# Designing a minibinder against a DinB-like protein

The target was a DinB-like domain-containing protein, or possibly one domain of it.

Target sequence: MTKEIEHLLQAFEEWALFVKTMIHLQERIWNSSLEEGKWTMKSIVSHVMLWDRYFYKEAIEKITLKQPVTLKHMNFEEFNRKAIEFGNRTETSEIVNKAITYRHKIMNDIRGLSEEQLHQTYLDAEGNVFYIPQYLKDFIWHDQHHMEPLKTYLESLEA

The site combined helical surfaces, including the target's Phe76, Asp138 and Trp141, with strands bearing Leu123 and Val129. The binder was a helical protein of 63 residues.

Starting design: NSEDAAEAAEELLKFLRDPDGDPDELYRAYKRALKLALDSGDEELFEELEAVRGEVMARMYGV

Predicted structure:
Amino acid sequence: MTKEIEHLLQAFEEWALFVKTMIHLQERIWNSSLEEGKWTMKSIVSHVMLWDRYFYKEAIEKITLKQPVTLKHMNFEEFNRKAIEFGNRTETSEIVNKAITYRHKIMNDIRGLSEEQLHQTYLDAEGNVFYIPQYLKDFIWHDQHHMEPLKTYLESLEA
Amino acid sequence: NSEDAAEAAEELLKFLRDPDGDPDELYRAYKRALKLALDSGDEELFEELEAVRGEVMARMYGV
């Protein structure tokens, strides 16, 4: 495993570590919005978790099993709407557990891949590429995009 | 080739410049550009993809 992939996995784990710091927050905080009209904290975590679950099941697990990736283009607005609905009907502890579990499943499977598998260009049935280093970079950015406002919000509650 | 890479980058930027554009079209343009960068080893195209990642991810994943 290259130093680049090791550094990417370190950054990718930061989301799971951050979610762990939130385990003991009161339910009213989990159900609160960062700003009026914004998603609740619970919905944000559900959203990131459901994308992790999707990529684990349709790409990373398939690669580990030496099977074709089964990614397909998803309607982003519909997926996000379903993530909010899932968060609303699911216990916070289950969402947190799944968020941590799927993030670590992805990381552990990637750590076990050969150098060839790590740098291979995978294609889905539509010809869209999946490339592990780019996937990690894209979702590290996405993690930070959500973590920064969440951290700022949580700090404002401590004041 | 370099002409295909330049066309893929231009198409991606076209969709990024349209704030009301279809995220599905942006997704396909991003993936096409990424595939060409990987197939050709075009470092300039990779640098363009790195530069636009945040805007692409924000529009695709509903942030």

Binding was never measured: every structure and outcome here came from computational prediction. Each mutant was built on, and compared with, the best design so far. Edited residues belong to the binder, and their contact partners to the target.

## 1. Gly54Leu and Tyr61Arg

In the binder's third helix, Gly54 grazed Trp141, while Tyr61 lay against Trp51, Phe76 and Phe139. The predicted outcome for target engagement was a large loss. No reliable pose emerged. Leucine may have crowded the interface, and charged arginine probably suited the aromatic cluster poorly.

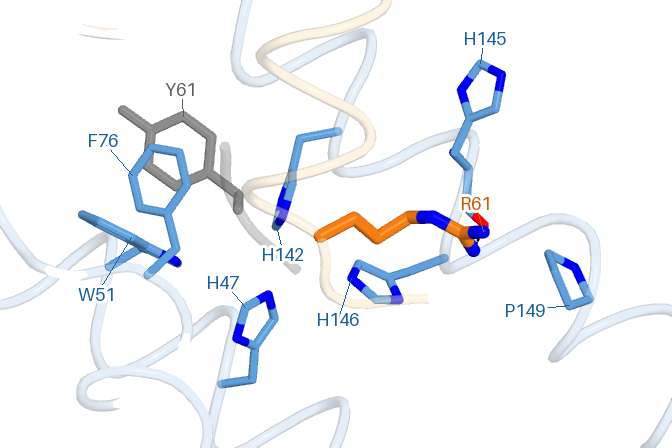
Tyr61Arg near the target's Trp51, Phe76 and His142, with the old side chain gray, the new one orange and target residues blue. Only one of the repeated predictions is pictured each time, with dashes for its possible hydrogen bonds; the text goes by what most predictions agree on, which may be fewer bonds.

## 2. Met57Trp and Gly62Val

Met57 rested on Asp138, Phe139 and Trp141; Gly62, in the tail, brushed Asn80. These edits hurt predicted binding. The tryptophan added His142 and the valine's backbone hydrogen-bonded to Asn80, but binder Tyr61 lost Phe139, suggesting that extra bulk disturbed neighboring packing.

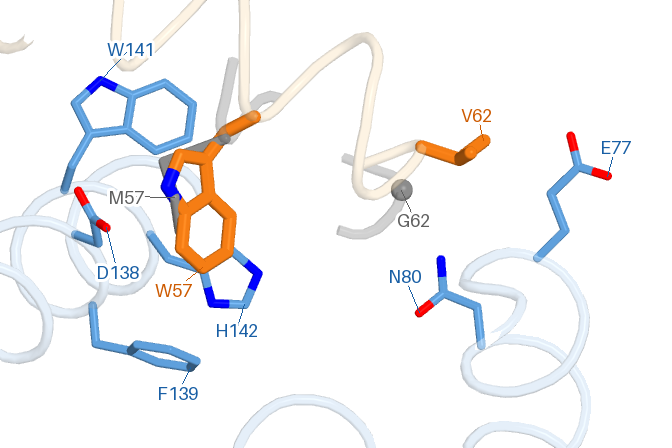
Met57Trp and Gly62Val with the target's Asn80, Asp138, Phe139, Trp141 and His142.

## 3. Tyr27Asn and Glu50Leu

Tyr27, in the second helix, touched His73 and Phe76, and Glu50, in the third, formed a salt bridge with Lys137. This pair worsened modelled binding greatly. The binder could not be placed confidently, perhaps because it had lost both aromatic packing and a charge pair.

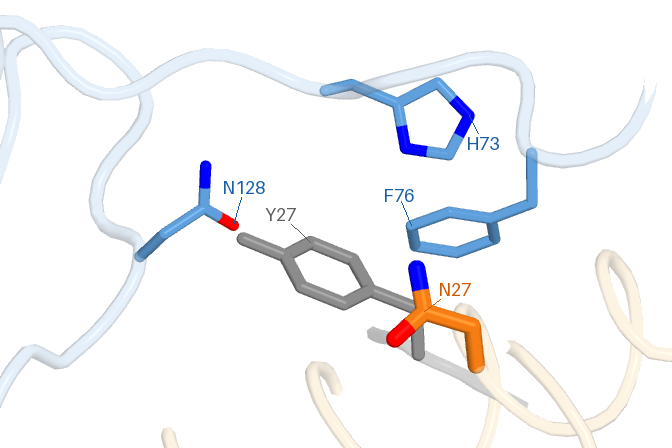
Tyr27Asn beside the target's His73, Phe76 and Asn128.

## 4. Leu38Ala, Phe46Met and Ala58Lys

Leu38 met Tyr131, Phe46 had no stable partner, and Ala58 touched Trp141. The predicted outcome was an improvement, and all three edits were carried forward. Ala38 kept Tyr131, Met46 grazed Tyr131 and Gln134, and Lys58 lay on Trp141. Lysine's long chain may suit that ring, though no edit could be credited alone.

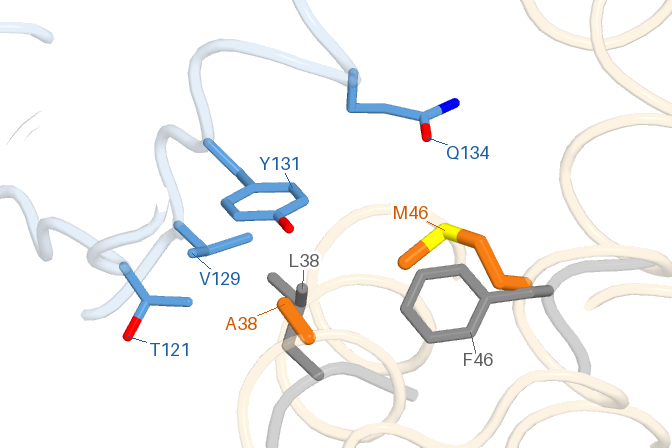
Leu38Ala and Phe46Met near the target's Thr121, Val129, Tyr131 and Gln134.

## 5. Lys35Ala and Leu49His

Lys35, in the second helix, lay across Leu123 and Val129; Leu49 made no lasting contact. The edits badly hurt predicted binding. Ala35 reached only Val129, His49 skimmed Gln134, and binder Tyr30 lost its hydrogen bond to Gln134. Shortening the lysine may have loosened this helix's hold.

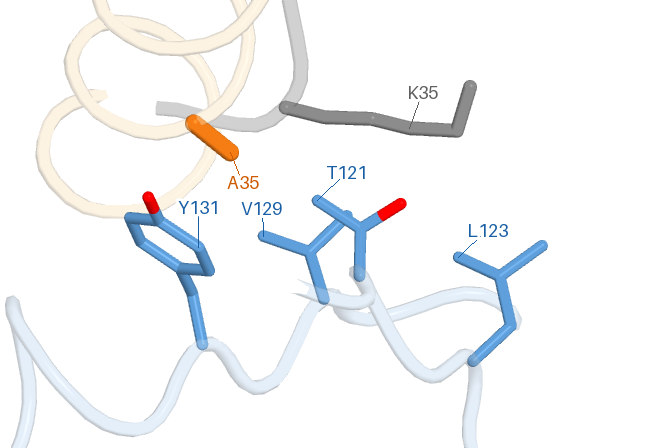
Lys35Ala facing the target's Leu123 and Val129.

## 6. Glu7Arg, Glu50Ser and Val63Asp

Glu7, in the first helix, had no regular partner, Glu50 paired with Lys137, and terminal Val63 touched Trp141, His142 and His145. Together the edits sharply worsened modelled binding. No dependable pose remained. As in mutant 3, removing the salt bridge was one possible cause.

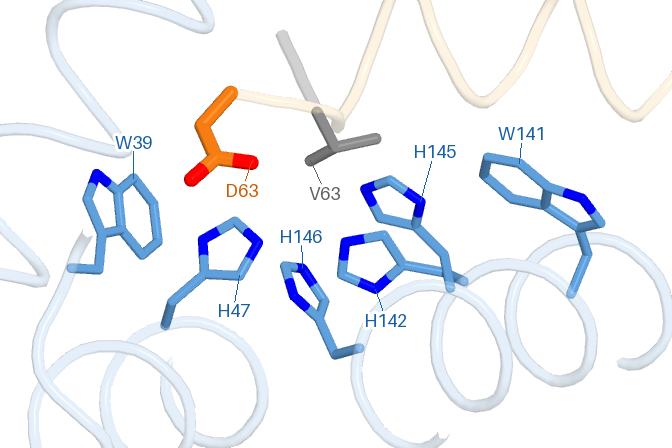
Val63Asp near the target's Trp141, His142 and His145.

## 7. Tyr27Phe and Lys35Met

Tyr27 now contacted His73 and Asn128, and Lys35 spanned Leu123 and Val129. The predicted outcome was a large loss. Although both replacements roughly preserved shape, the pose became uncertain, suggesting that the hydroxyl, the positive charge or both mattered.

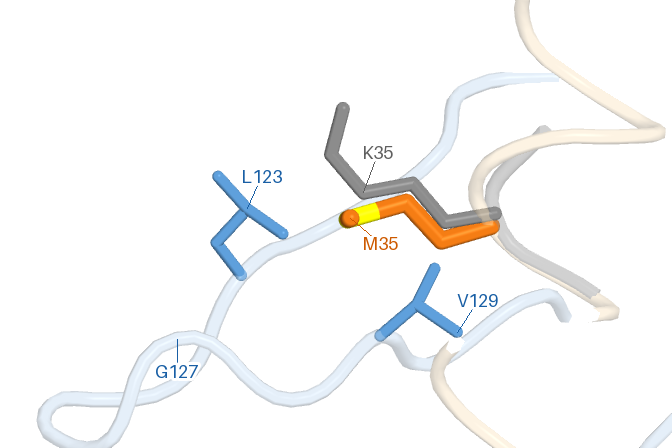
Lys35Met beside the target's Leu123, Gly127 and Val129.

## 8. Met60Ile and Val63Asp

Met60, late in the third helix, just reached Phe76, while Val63 touched Trp141, His142 and His145. The pair hurt predicted binding severely. Ile60 settled on Phe76, but Asp63 only brushed His145, and binder Tyr27 lost His73 and Asn128. Those losses may have outweighed the local gain.

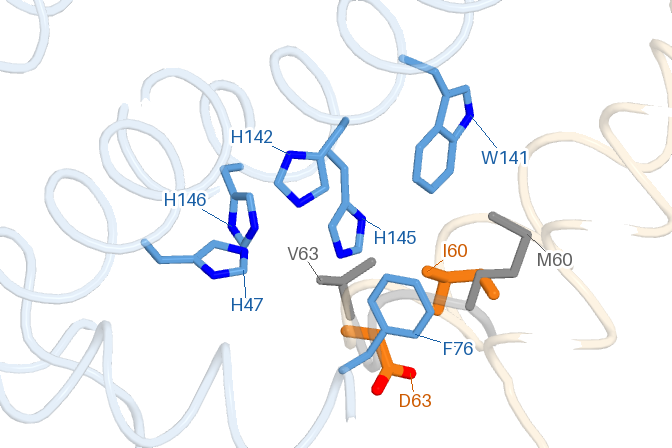
Val63Asp and Met60Ile with the target's Phe76, Trp141, His142 and His145.

## 9. Arg28Ser, Gly54Ala and Lys58Ser

Arg28 skimmed Asn128, Gly54 grazed Trp141, and Lys58 rested on that same ring. This combination made modelled binding far worse. No convincing pose was found. Serine probably covered the tryptophan less well than lysine, and even alanine may have crowded position 54.

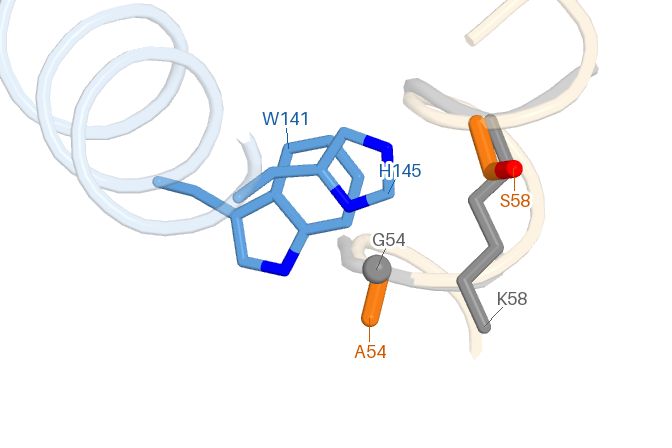
Lys58Ser and Gly54Ala near the target's Trp141 and His145.

## 10. Ala38Leu and Val56Ala

Ala38 touched Tyr131, and Val56 had no steady partner. The predicted outcome was an improvement, and both edits joined the best design so far. The restored leucine reached Thr121 as well as Tyr131, while Ala56 remained uninvolved. Fuller packing was a plausible reason, hinting that mutant 4 had improved despite its alanine.

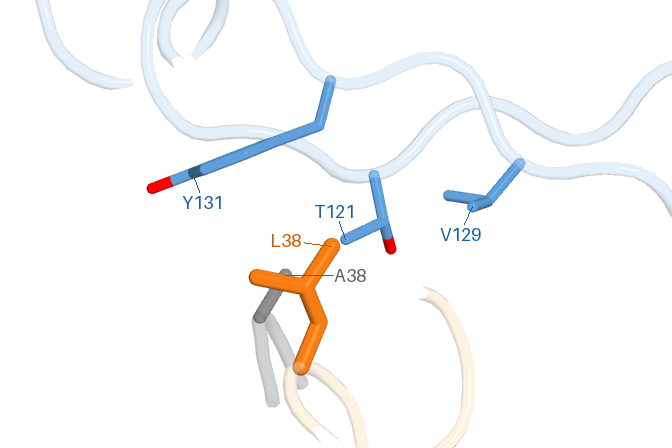
Ala38Leu against the target's Thr121, Val129 and Tyr131.

## 11. Tyr30Phe, Leu34Met and Met57Ile

Tyr30 hydrogen-bonded to Gln134 and Asp138, Leu34 met Val129 and Gln134, and Met57 lay on Asp138, Phe139 and Trp141. These edits hurt predicted binding greatly. Met34 kept its partners and Ile57 exchanged Phe139 for His142. Phe30, lacking a hydroxyl, lost both hydrogen bonds, a likely contributor.

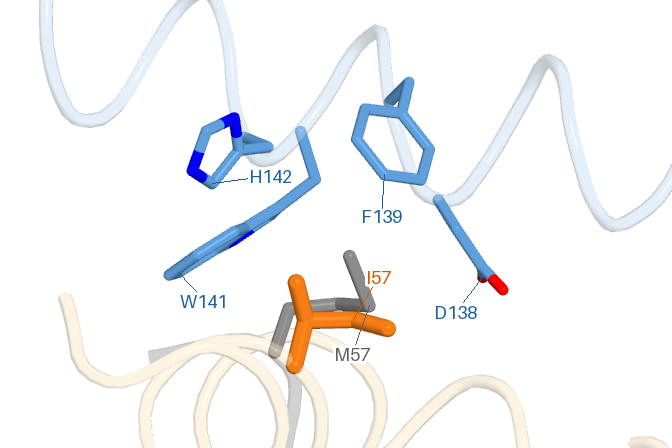
Met57Ile among the target's Asp138, Phe139, Trp141 and His142.

## 12. Pro23Ala, Lys35Phe and Leu38Ser

Along the second helix, Pro23 touched Phe76, Lys35 touched Leu123 and Val129, and Leu38 touched Thr121 and Tyr131. The trio markedly worsened modelled binding. Ala23 left Phe76, Phe35 traded Leu123 for Thr121, and Ser38 scarcely reached Tyr131. Packing had probably weakened at both ends of the helix.

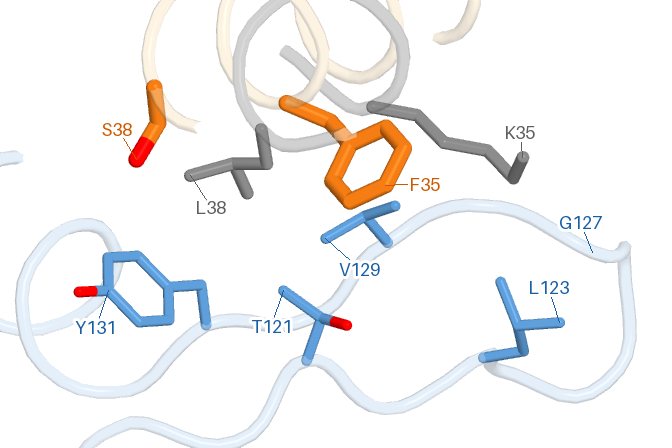
Lys35Phe and Leu38Ser with the target's Thr121, Leu123, Val129 and Tyr131.

## 13. Lys35Leu, Arg53Asn and Tyr61Thr

Lys35 covered Leu123 and Val129. Arg53 formed a salt bridge with Asp138 and lay along Lys137 and Trp141, while Tyr61 nestled among Trp51, Phe76, Phe139 and His142. The predicted outcome was a large loss. Leu35 kept its partners, but Asn53 only hydrogen-bonded to Asp138, and Thr61 made just a backbone hydrogen bond to Asn80. Both were probably too short to reproduce the packing.

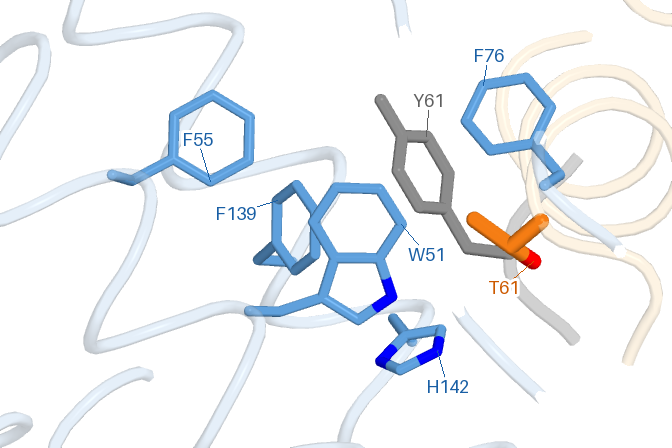
Tyr61Thr amid the target's Trp51, Phe55, Phe76, Phe139 and His142.

## 14. Arg28Gln, Arg53Trp and Tyr61Ser

Arg28 grazed His73, Arg53 paired with Asp138, and Tyr61 occupied the aromatic cluster. The edits badly hurt predicted binding. Gln28 hydrogen-bonded to His73 and Asn128, and Ser61 to His145, but Trp53 hardly met Asp138. The new bonds apparently could not replace the salt bridge and ring packing.

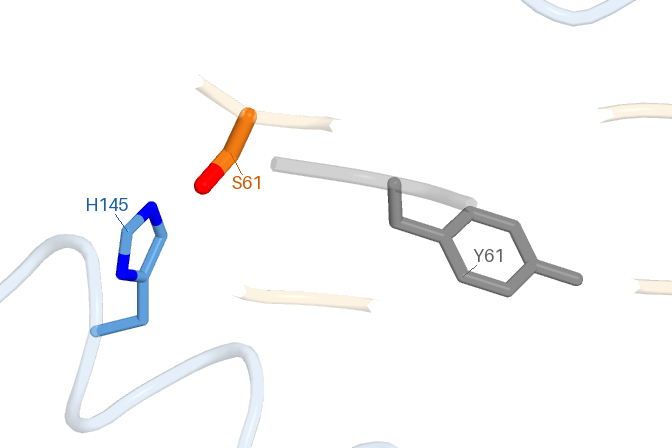
Tyr61Ser near the target's His145, with the old binder laid onto the new pose.

## 15. Asp24Glu, Lys31Arg and Lys35Arg

Asp24 hydrogen-bonded to His73, Asn75 and the Phe76 backbone. Lys31 met Asn128 and the Val129 backbone, and Lys35 covered Leu123 and Val129. This set left modelled binding about the same and was not kept. Both arginines packed on the strands, probably standing in for lysine, while Glu24 touched His73 without the former hydrogen bonds.

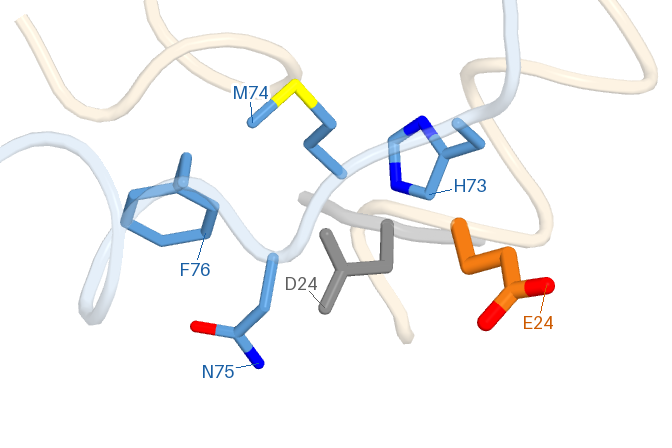
Asp24Glu beside the target's His73, Met74, Asn75 and Phe76.

## 16. Tyr30Ile, Gly54Phe and Tyr61Phe

Tyr30 bonded to Gln134 and Asp138, Gly54 skimmed Trp141, and Tyr61 sat in the aromatic cluster. The predicted outcome was a large loss. Ile30 had no stable contact, Phe54 pressed on Trp141, and Phe61 kept Trp51, Phe139 and His142 but lost Phe76. Missing hydrogen bonds at 30 or crowding at 54 could have contributed.

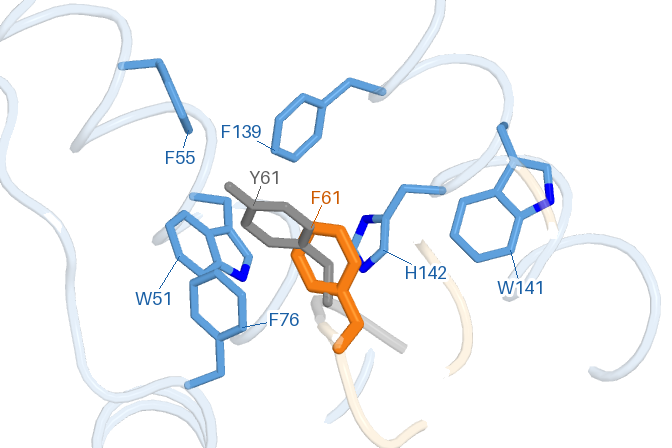
Tyr61Phe among the target's Trp51, Phe55, Phe76, Phe139 and His142.

## 17. Asp24Ala, Met60Ile and Val63Asp

Asp24 hydrogen-bonded to His73, Asn75 and the Phe76 backbone, Met60 touched Phe76, and Val63 now lay on Trp39. These edits helped predicted binding and were kept. Ala24 only brushed His73 and Phe76, Ile60 retained Phe76, Asp63 hydrogen-bonded to His145, and binder Tyr61 gained Phe55. The latter two edits had fared poorly in mutant 8, so their effect seemed to depend on Ala24 or the intervening edits at 38 and 56.

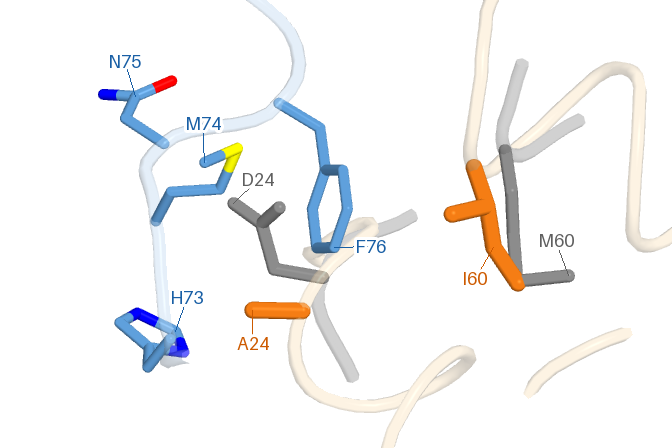
Asp24Ala and Met60Ile near the target's His73, Asn75 and Phe76.

## The resulting design

Mutant 17 was the best overall, with a confidently modelled interface and far better predicted binding than the start. It carried Asp24Ala, Phe46Met, Val56Ala, Ala58Lys, Met60Ile and Val63Asp.

Final design: NSEDAAEAAEELLKFLRDPDGDPAELYRAYKRALKLALDSGDEELMEELEAVRGEAMKRIYGD

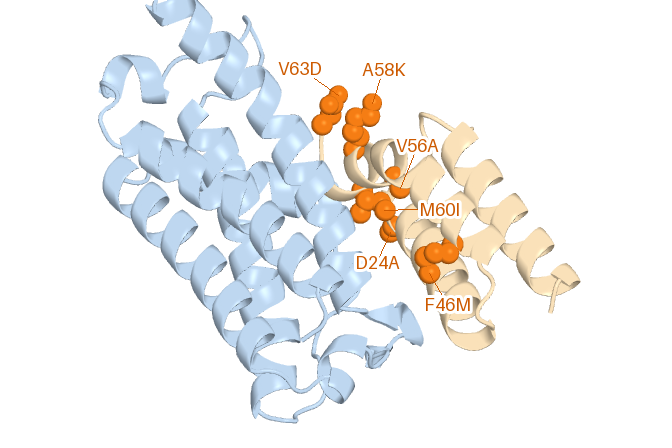
The final complex, with the target pale blue, the binder pale orange and side chains that differ from the start as orange spheres.

## What the target wants from a binder

Because edits came in groups, each preference is an inference. On the binder's second helix, the predictions favored Pro23 and Tyr27 against the target's Phe76, and a tyrosine at 30 to hydrogen-bond with Gln134 and Asp138. They favored long, positive side chains at 31 and 35 over the strands, although contacts did not explain the preference for charge, and leucines at 34 and 38 against Val129 and Tyr131 respectively.

On the third helix, they favored Arg53 paired with the target's Asp138, Met57 and Lys58 on Trp141, a hydrophobic residue at 60 on Phe76, and Tyr61 among Trp51, Phe55, Phe76 and Phe139. Asp63 suited His145 only in the final context, where the hydrogen bonds of binder Asp24 were dispensable.

The predictions argued against enlarging the binder's Gly54, removing the hydroxyls at 27 and 30, neutralizing 35 or 53, and replacing Tyr61. They also favored keeping Glu50, although its salt bridge was absent from the final model.